# Fitting a helical minibinder to a Triticinae O-fucosyltransferase family protein

This site posed a mixed chemical problem. An aromatic side chain and several small nonpolar ones offered surface to bury, but they lay among arginines, lysines, hydroxyls and backbone groups, which are costly to strip of water unless given new partners. The target was an O-fucosyltransferase family protein from Triticinae, possibly a single domain of it, and the binder had 73 residues. All structures and binding effects here were computed, not measured.

Target sequence: MPSTLSISTERIRTAVACVQGLLGVPRGSPMFKHALQAVAFLNKEKITAKVEHLKKTFSWSDAEVGIAVSKGPAVLSRTKESLQRRSEFLISELGLEPAYIAYRPALLTYSLEGRLRPRYYAMKFLKENGLLDHDRDFYNTVMVSEKVFVEKFICPHKDAAPHLADDYGAACRGEVPARFSFT

Starting binder: NEKEVIKLLKKILKELLKEIKNGKKISIDDFSDIADEILDILEKLDDADPEEIQKVWSLMAQTFLLIVAKEKQ

Co-folded model of the target and the binder:
């Protein structure tokens, strides 16, 4: 029977191999400790399956998945279905680049229906109506609290866009307001 | 609600850390099973605050490192 030290050593060696091989984070990288901490306590087969699914779903390189997991290991807690819905929104609908998402892994854990979609539709409306700079970064509008988002992006436009607040509220409830539609 | 579930997970992990510091013996494989269960719970919290999930992850990492350190003593 293997000793407790033997099991512990093999588990750490396996985690190091996963960090270097699957995540592309070498031992000398400043991210190595974060990457190891993110995955060392997880089963190797589970880590491999989750990383390969992330790479396929988001068209990530080894380096990109390594960055995403190191910066936001919570992506490893998302279901295949949850990640697929976010990929369809972030990549197919929004046209975001894989690298943009890899550096901002929190995008994969924010509420899709309660936060990502409503804020995107509000931002799109504002940009198309000349009320917001077309270059306004999507992640920077998503990462702020609901209070800050409403104060910065909804409330200032009540005169120019009198239905915006109600439409945003409806979007947060999963409804598709006509004023966010472009057809 | 999701905030209460995450608060409970943090409490469980903090209590486990204290027990290990006080001499409780737990294998890496037993902790990995606990971590897998926590991961399953986190998957059901699709709308949870990413920063709060990060705190749970940090506690799991700290617990794992302590278990490894205790085994080398």
């Amino acid at each position: 029977m293997p000793s407790t030290l033997s099991i512990s050593t093999e588990r750490i060696r396996t985690a190091v191999a996963c960090v270097q091989g699957l995540l592309g984070v070498p031992r000398g990288s400043p991210m190595f400790k974060h990457a190891l901490q993110a995955v060392a306590f997880l089963n190797k087969e589970k880590i491999t399956a989750k990383v390969e699914h992330l790479k396929k779903t988001f068209s990530w390189s080894d380096a990109e998945v390594g960055i995403a997991v190191s910066k936001g290991p919570a992506v490893l807690s998302r279901t295949k279905e949850s990640l697929q819905r976010r990929s369809e929104f972030l990549i197919s609908e929004l046209g975001l680049e894989p690298a943009y998402i890899a550096y901002r892994p929190a995008l994969l854990t924010y509420s899709l229906e309660g936060r990502l979609r409503p804020r995107y539709y509000a931002m799109k409306f504002l940009k198309e109506n000349g009320l917001l700079d077309h270059d306004r970064d999507f992640y920077n509008t998503v990462m702020v609290s609901e209070k800050v988002f409403v104060e910065k992006f909804i409330c200032p436009h009540k005169d120019a866009a009198p239905h915006l607040a109600d439409d945003y509220g409806a979007a947060c409830r999963g409804e598709v307001p006509a004023r966010f539609s472009f057809t | 609600n999701e905030k209460e579930v995450i608060k409970l997970l943090k409490k469980i992990l903090k209590e486990l850390l204290k027990e290990i510091k006080n001499g409780k013996k737990i294998s890496i494989d037993d902790f990995s099973d606990i971590a897998d269960e926590i991961l399953d719970i986190l998957e059901k919290l699709d709308d949870a605050d990413p920063e709060e999930i990060q705190k749970v992850w940090s506690l799991m990492a700290q617990t794992f490192l302590l278990i490894v350190a205790k085994e080398k003593q």

The starting binder lay across the target with helix 2, helix 3 and the loop between them. Its Phe31, Ala35, Trp57, Met60 and Phe64 gathered around target Phe41, while the loop reached target Arg78, Arg86 and Ser111.

## The two ends of helix 2

The first variant, Glu43→Lys, performed about as well in silico as the starting design, which remained the running best. Near the end of helix 2, the glutamate had formed a salt bridge with target Lys50 and rested against Ser77 and Thr79. Lysine kept only the Thr79 contact. Since even reversing the charge made little difference, that bridge probably contributed little, as is common for ion pairs exposed to water.

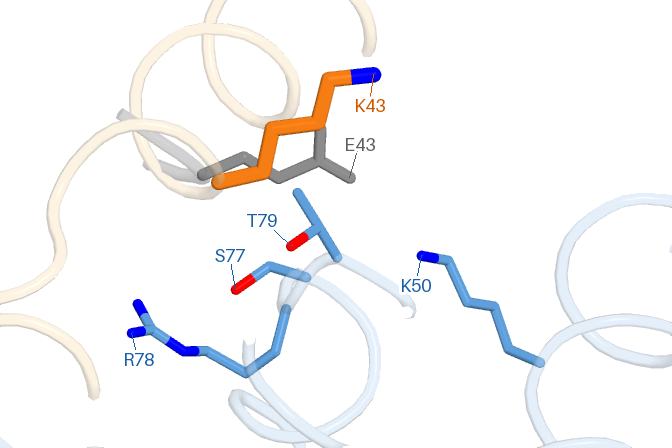
Glu43→Lys beside target Lys50, Ser77, Arg78 and Thr79, with the old side chain gray, the new one orange and target residues blue. Only one of the repeated predictions is pictured each time, with dashes for its possible hydrogen bonds; some don't hold up in repeat predictions, and the text doesn't count them.

Leu42→Thr was expected to be a weaker binder and was dropped. The binder's leucine had lain against target Ser77 while its backbone hydrogen-bonded to Arg78. Threonine preserved the backbone bond but lost the packing, and binder Asp46 lost its salt bridge to target Arg86. A short, polar side chain apparently fitted this spot less well.

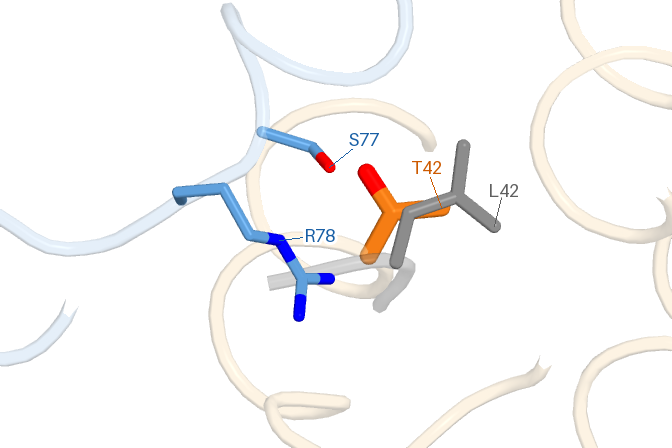
Leu42→Thr with target Ser77 and Arg78.

Ile28→Ala, at the other end of helix 2, outperformed the starting design in silico and became the running best. Isoleucine had pressed against target Ser8 and Arg11, whereas alanine only grazed those two and Ile7. Farther away, the backbone of binder Asp46 gained a hydrogen bond to target Arg86. Less local contact does not itself explain a gain, but removing a branched side chain may have let the helix settle more comfortably against polar neighbors.

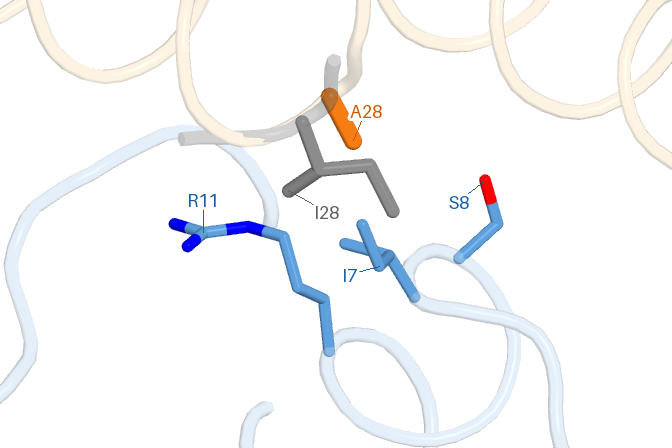
Ile28→Ala with target Ile7, Ser8 and Arg11.

## Helix 3 and its neighbors

Asp47→Glu + Gln54→Arg + Ala61→Asp was expected to be a much weaker binder than the running best. In the loop, Glu47 retained the aspartate's hydrogen bond and packing with target Ser111. On helix 3, Gln54 had skimmed target Lys71, Gly72 and Pro73, but arginine found no lasting partner. Asp61 leaned on target Gln37, and binder Trp57 lost both its packing on target Ala38 and its hydrogen bond to that residue's backbone. This variant alone could not show which mutation was responsible.

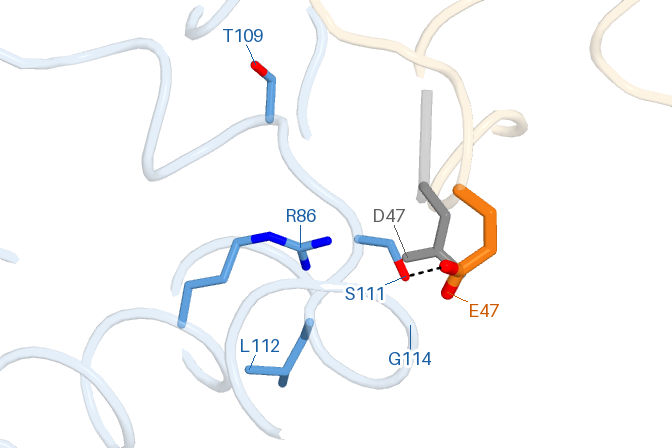
Asp47→Glu with target Arg86, Thr109, Ser111, Leu112 and Gly114.

Ala61→Asp on its own also underperformed in silico, though less severely, and was discarded. Alanine had made only glancing contact with target Gln37 and Phe41. Aspartate packed against Gln37 and hydrogen-bonded to it, but the binder's loop lost bonds to target Ser82, Arg85 and Ser111. The new bond may not have repaid the cost of partly burying a carboxylate near a nonpolar cluster. This mutation thus plausibly accounted for some of the preceding loss.

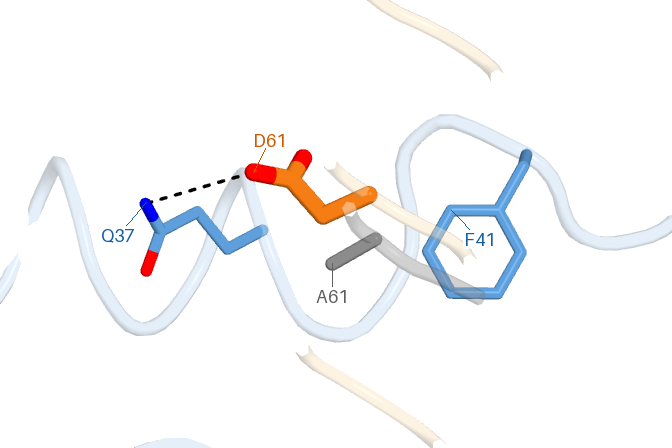
Ala61→Asp with target Gln37 and Phe41.

Phe31→Tyr + Glu43→Leu + Phe64→Ala underperformed by a wide margin in silico. In the running best, Phe31 touched target Phe41, Glu43 engaged target Lys50, Ser77 and Thr79, and Phe64 covered target Arg11, Ile12, Ala40 and Phe41. The variant could not be placed reliably on the target, so its new contacts were unknown. Altering two of the rings around Phe41 at once was a possible cause, but no mutation was isolated.

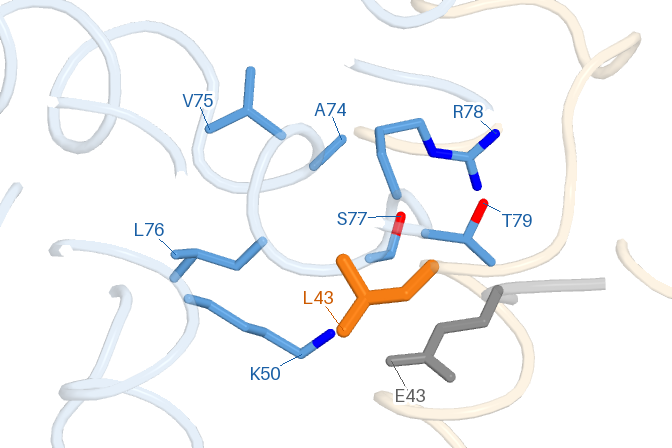
Glu43→Leu, with the variant laid onto the earlier design's pose, near target Lys50, Ala74, Leu76, Ser77 and Thr79.

## Around target Ser77

With Leu42→Met, the design was expected to bind more weakly than the running best. Methionine reproduced both the packing on target Ser77 and the backbone bond to Arg78, so local contacts did not explain the decline. Elsewhere, binder Pro50 came away from target Ala106, and binder Trp57 from target Ala38. Together with the threonine result, this suggested that leucine's particular shape mattered, beyond being nonpolar and long enough.

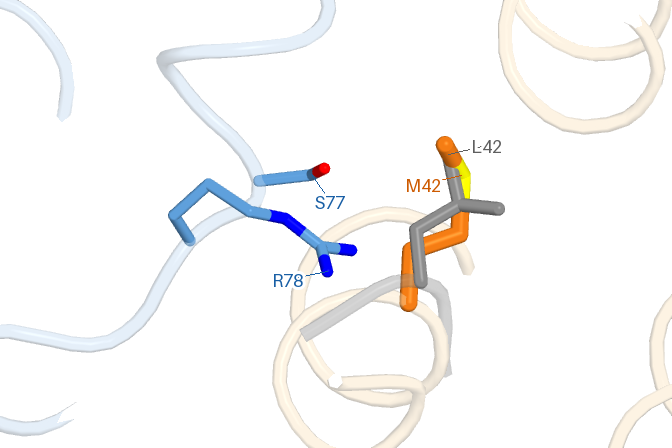
Leu42→Met with target Ser77 and Arg78.

Leu39→Tyr was expected to be a far weaker binder and was not kept. In the middle of helix 2, leucine had sat against target Lys50 and Ser77. Tyrosine left Lys50, contacted target Leu42, Leu76 and Ser77, and hydrogen-bonded to the Leu76 backbone. Meanwhile, binder Trp57 lost its packing on target Ala38. The ring had entered territory bordering that tryptophan, so crowding may have outweighed the added contacts.

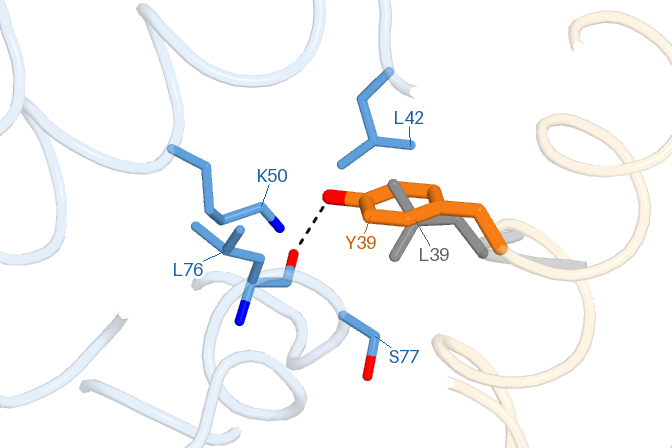
Leu39→Tyr with target Leu42, Lys50, Leu76 and Ser77.

## The loop and the start of helix 3

Asp47→Asn left predicted binding essentially unchanged, and the running best kept its aspartate. The amide packed and hydrogen-bonded with target Ser111 just as the carboxylate had. A serine hydroxyl can pair with either group, so the negative charge seemed dispensable.

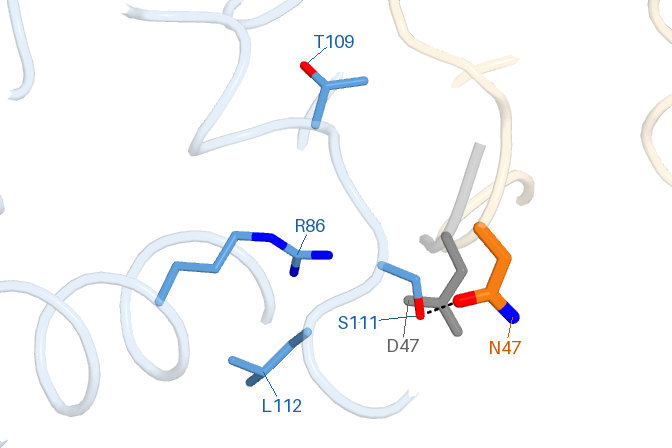
Asp47→Asn with target Arg86, Thr109, Ser111 and Leu112.

Gln54→Asn outperformed the running best in silico and joined Ala28 in the design. Where glutamine had merely brushed target Lys71, Gly72 and Pro73, asparagine hydrogen-bonded to the backbone of Ala74, although binder Trp57 stopped packing on that residue. One methylene fewer probably placed the amide at a suitable distance, with less flexibility to give up. The longer arginine tried earlier had found no such partner.

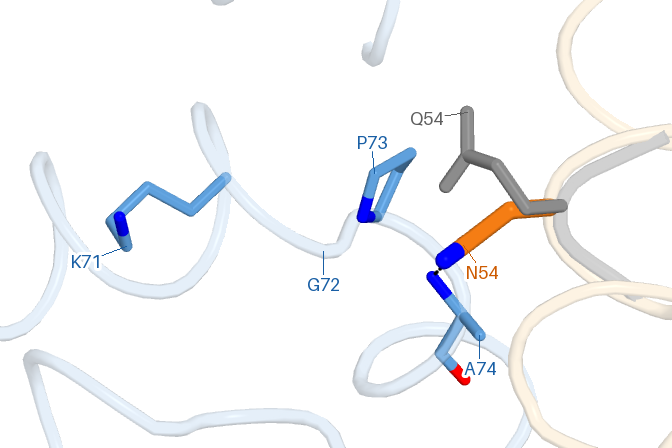
Gln54→Asn with target Lys71, Gly72, Pro73 and Ala74.

A much weaker binder was expected from Asp46→Ser + Pro50→Tyr + Glu71→Asp. The loop's Asp46 had formed salt bridges with target Arg85 and Arg86 and a hydrogen bond with Ser82, all of which serine gave up. Tyr50 kept proline's contacts with target Ala106, Thr109 and Tyr110 and added a backbone bond to Thr109, while Asp71 still bonded to target Ser8. Binder Asp47 picked up a bridge to Arg86, but binder Leu42 lost its backbone bond to target Arg78. Removing an acid from this basic patch was a reasonable suspect, though the three effects could not be separated.

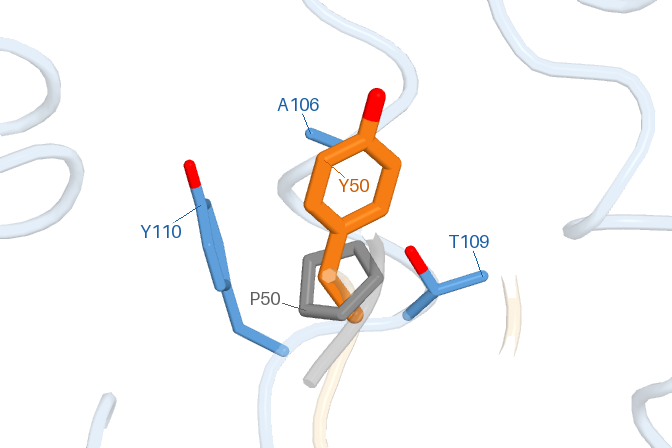
Pro50→Tyr with target Ala106, Thr109 and Tyr110.

Ala48→Asn, also in the loop, underperformed the running best in silico. Alanine had lightly touched target Thr109, and asparagine hovered near Thr109, Tyr110 and Ser111 without making a hydrogen bond. Binder Asp46 lost its bond to target Ser82, and binder Leu39 left target Lys46 and Lys50. The larger residue may have shifted the loop while offering nothing in return.

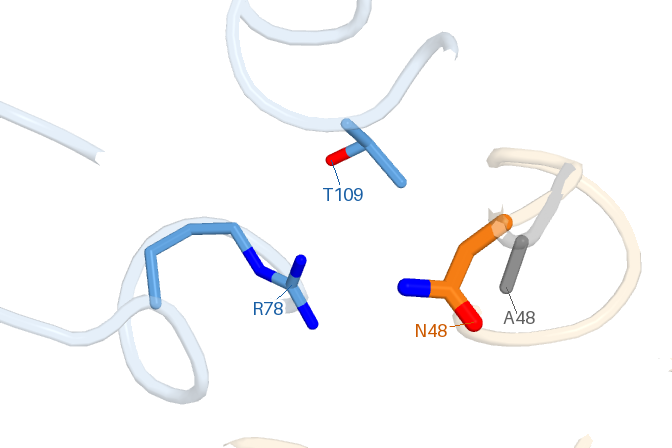
Ala48→Asn with target Arg78 and Thr109.

## The Phe41 face and its flanks

Leu65→Phe was expected to be a stronger binder and was carried forward. This helix 3 leucine had reached only target Gln37. Phenylalanine kept that contact and extended to Ile12, Leu36 and Ala40. The ring probably helped by covering nonpolar surface that leucine had left open, with no other contacts lost.

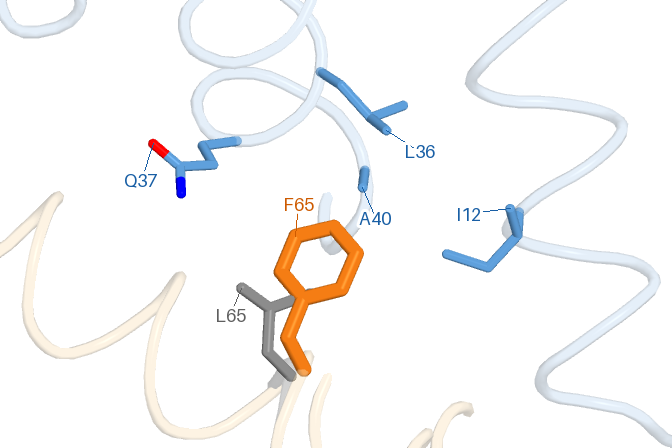
Leu65→Phe with target Ile12, Leu36, Gln37 and Ala40.

Ala35→Gly + Leu42→Ala + Asn54→Pro heavily underperformed in silico. Glycine gave up alanine's contact with target Phe41. Ala42 scarcely reached target Ser77, and leucine's backbone bond to Arg78 was gone. Pro54 lost both the packing on target Pro73 and the bond to Ala74. Glycine and proline also tend to destabilize helices, so several causes were plausible and none could be singled out.

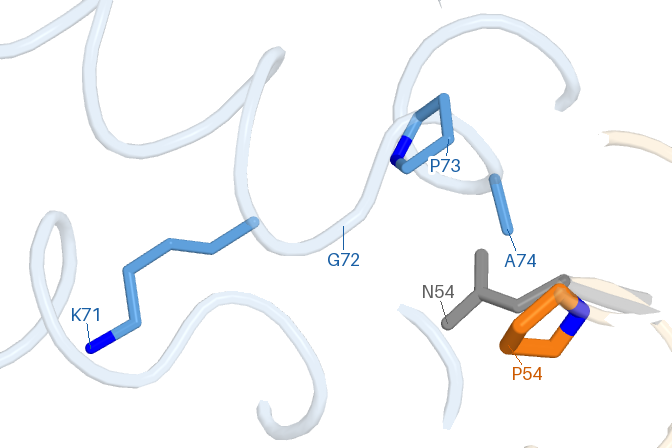
Asn54→Pro with target Lys71, Gly72, Pro73 and Ala74.

Leu17→Lys + Ser32→Met + Phe64→Gln outperformed the running best in silico and replaced it. Position 17, on helix 1, had no persistent target contact before or after. Ser32 had hydrogen-bonded to target Arg11 and the Phe41 backbone, whereas methionine lay across target Arg11, Phe41, Leu42 and Asn43. Gln64 gave up phenylalanine's contacts with target Arg11 and Ile12, but stayed against Ala40 and Phe41 and bonded to the Ala40 backbone. Binder Ala28 also gained a backbone bond to target Ser8. One position thus traded hydrogen bonds for packing while another did the reverse, and the gain could be credited only to the set.

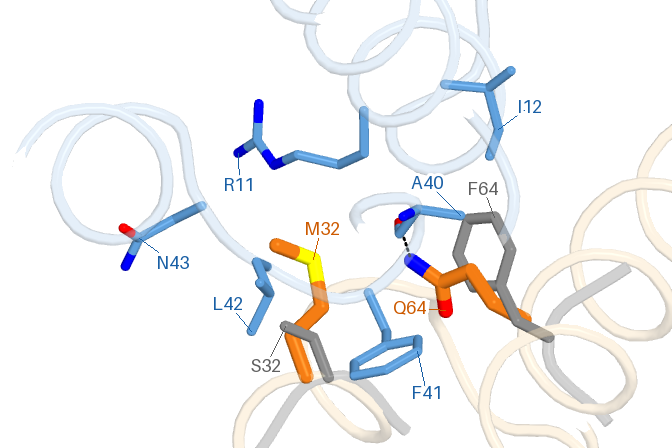
Phe64→Gln and Ser32→Met with target Arg11, Ile12, Ala40, Phe41, Leu42 and Asn43.

## What the target wants from a binder

That last variant was the best overall, carrying Leu17→Lys + Ile28→Ala + Ser32→Met + Gln54→Asn + Phe64→Gln + Leu65→Phe. It had a confidently predicted interface and was expected to be a much stronger binder than the starting design.

Final binder: NEKEVIKLLKKILKELKKEIKNGKKISADDFMDIADEILDILEKLDDADPEEINKVWSLMAQTQFLIVAKEKQ

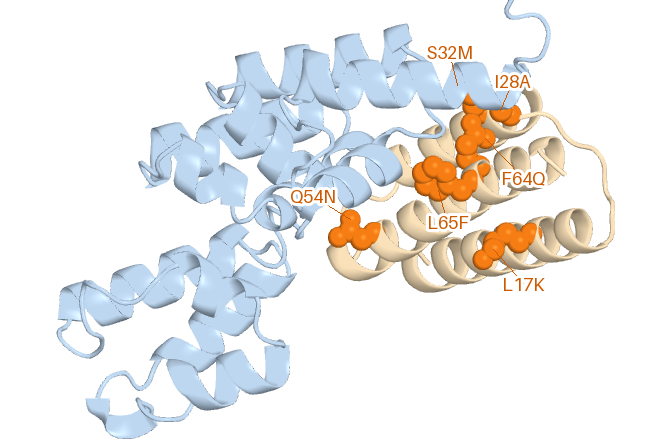
The final complex, with the target pale blue, the binder pale orange and side chains that differ from the start as orange spheres.

The predictions favored a largely nonpolar collar around target Phe41, built from binder Phe31, Met32, Ala35, Trp57, Met60 and Ala61. Trp57 also bonded to the target's Ala38 backbone and reached Pro73 and Leu76, though it was never itself mutated. Beside this core, they favored an aromatic ring at binder position 65, a small residue at 28, a short amide at 54 for the target's Ala74 backbone, and leucine at 42 against target Ser77. Met32 and Gln64 were supported only as a package with Lys17. Charge seemed to matter little at binder positions 43 and 47.

The predictions argued against a carboxylate at binder position 61, a bulky ring at 39, asparagine at 48, and threonine or methionine at 42. Combined variants gave less certain warnings against removing Asp46 or putting glycine and proline within the contacting helices. Extra contacts alone were a poor guide, since both Asp61 and Tyr39 added a hydrogen bond yet lowered predicted binding.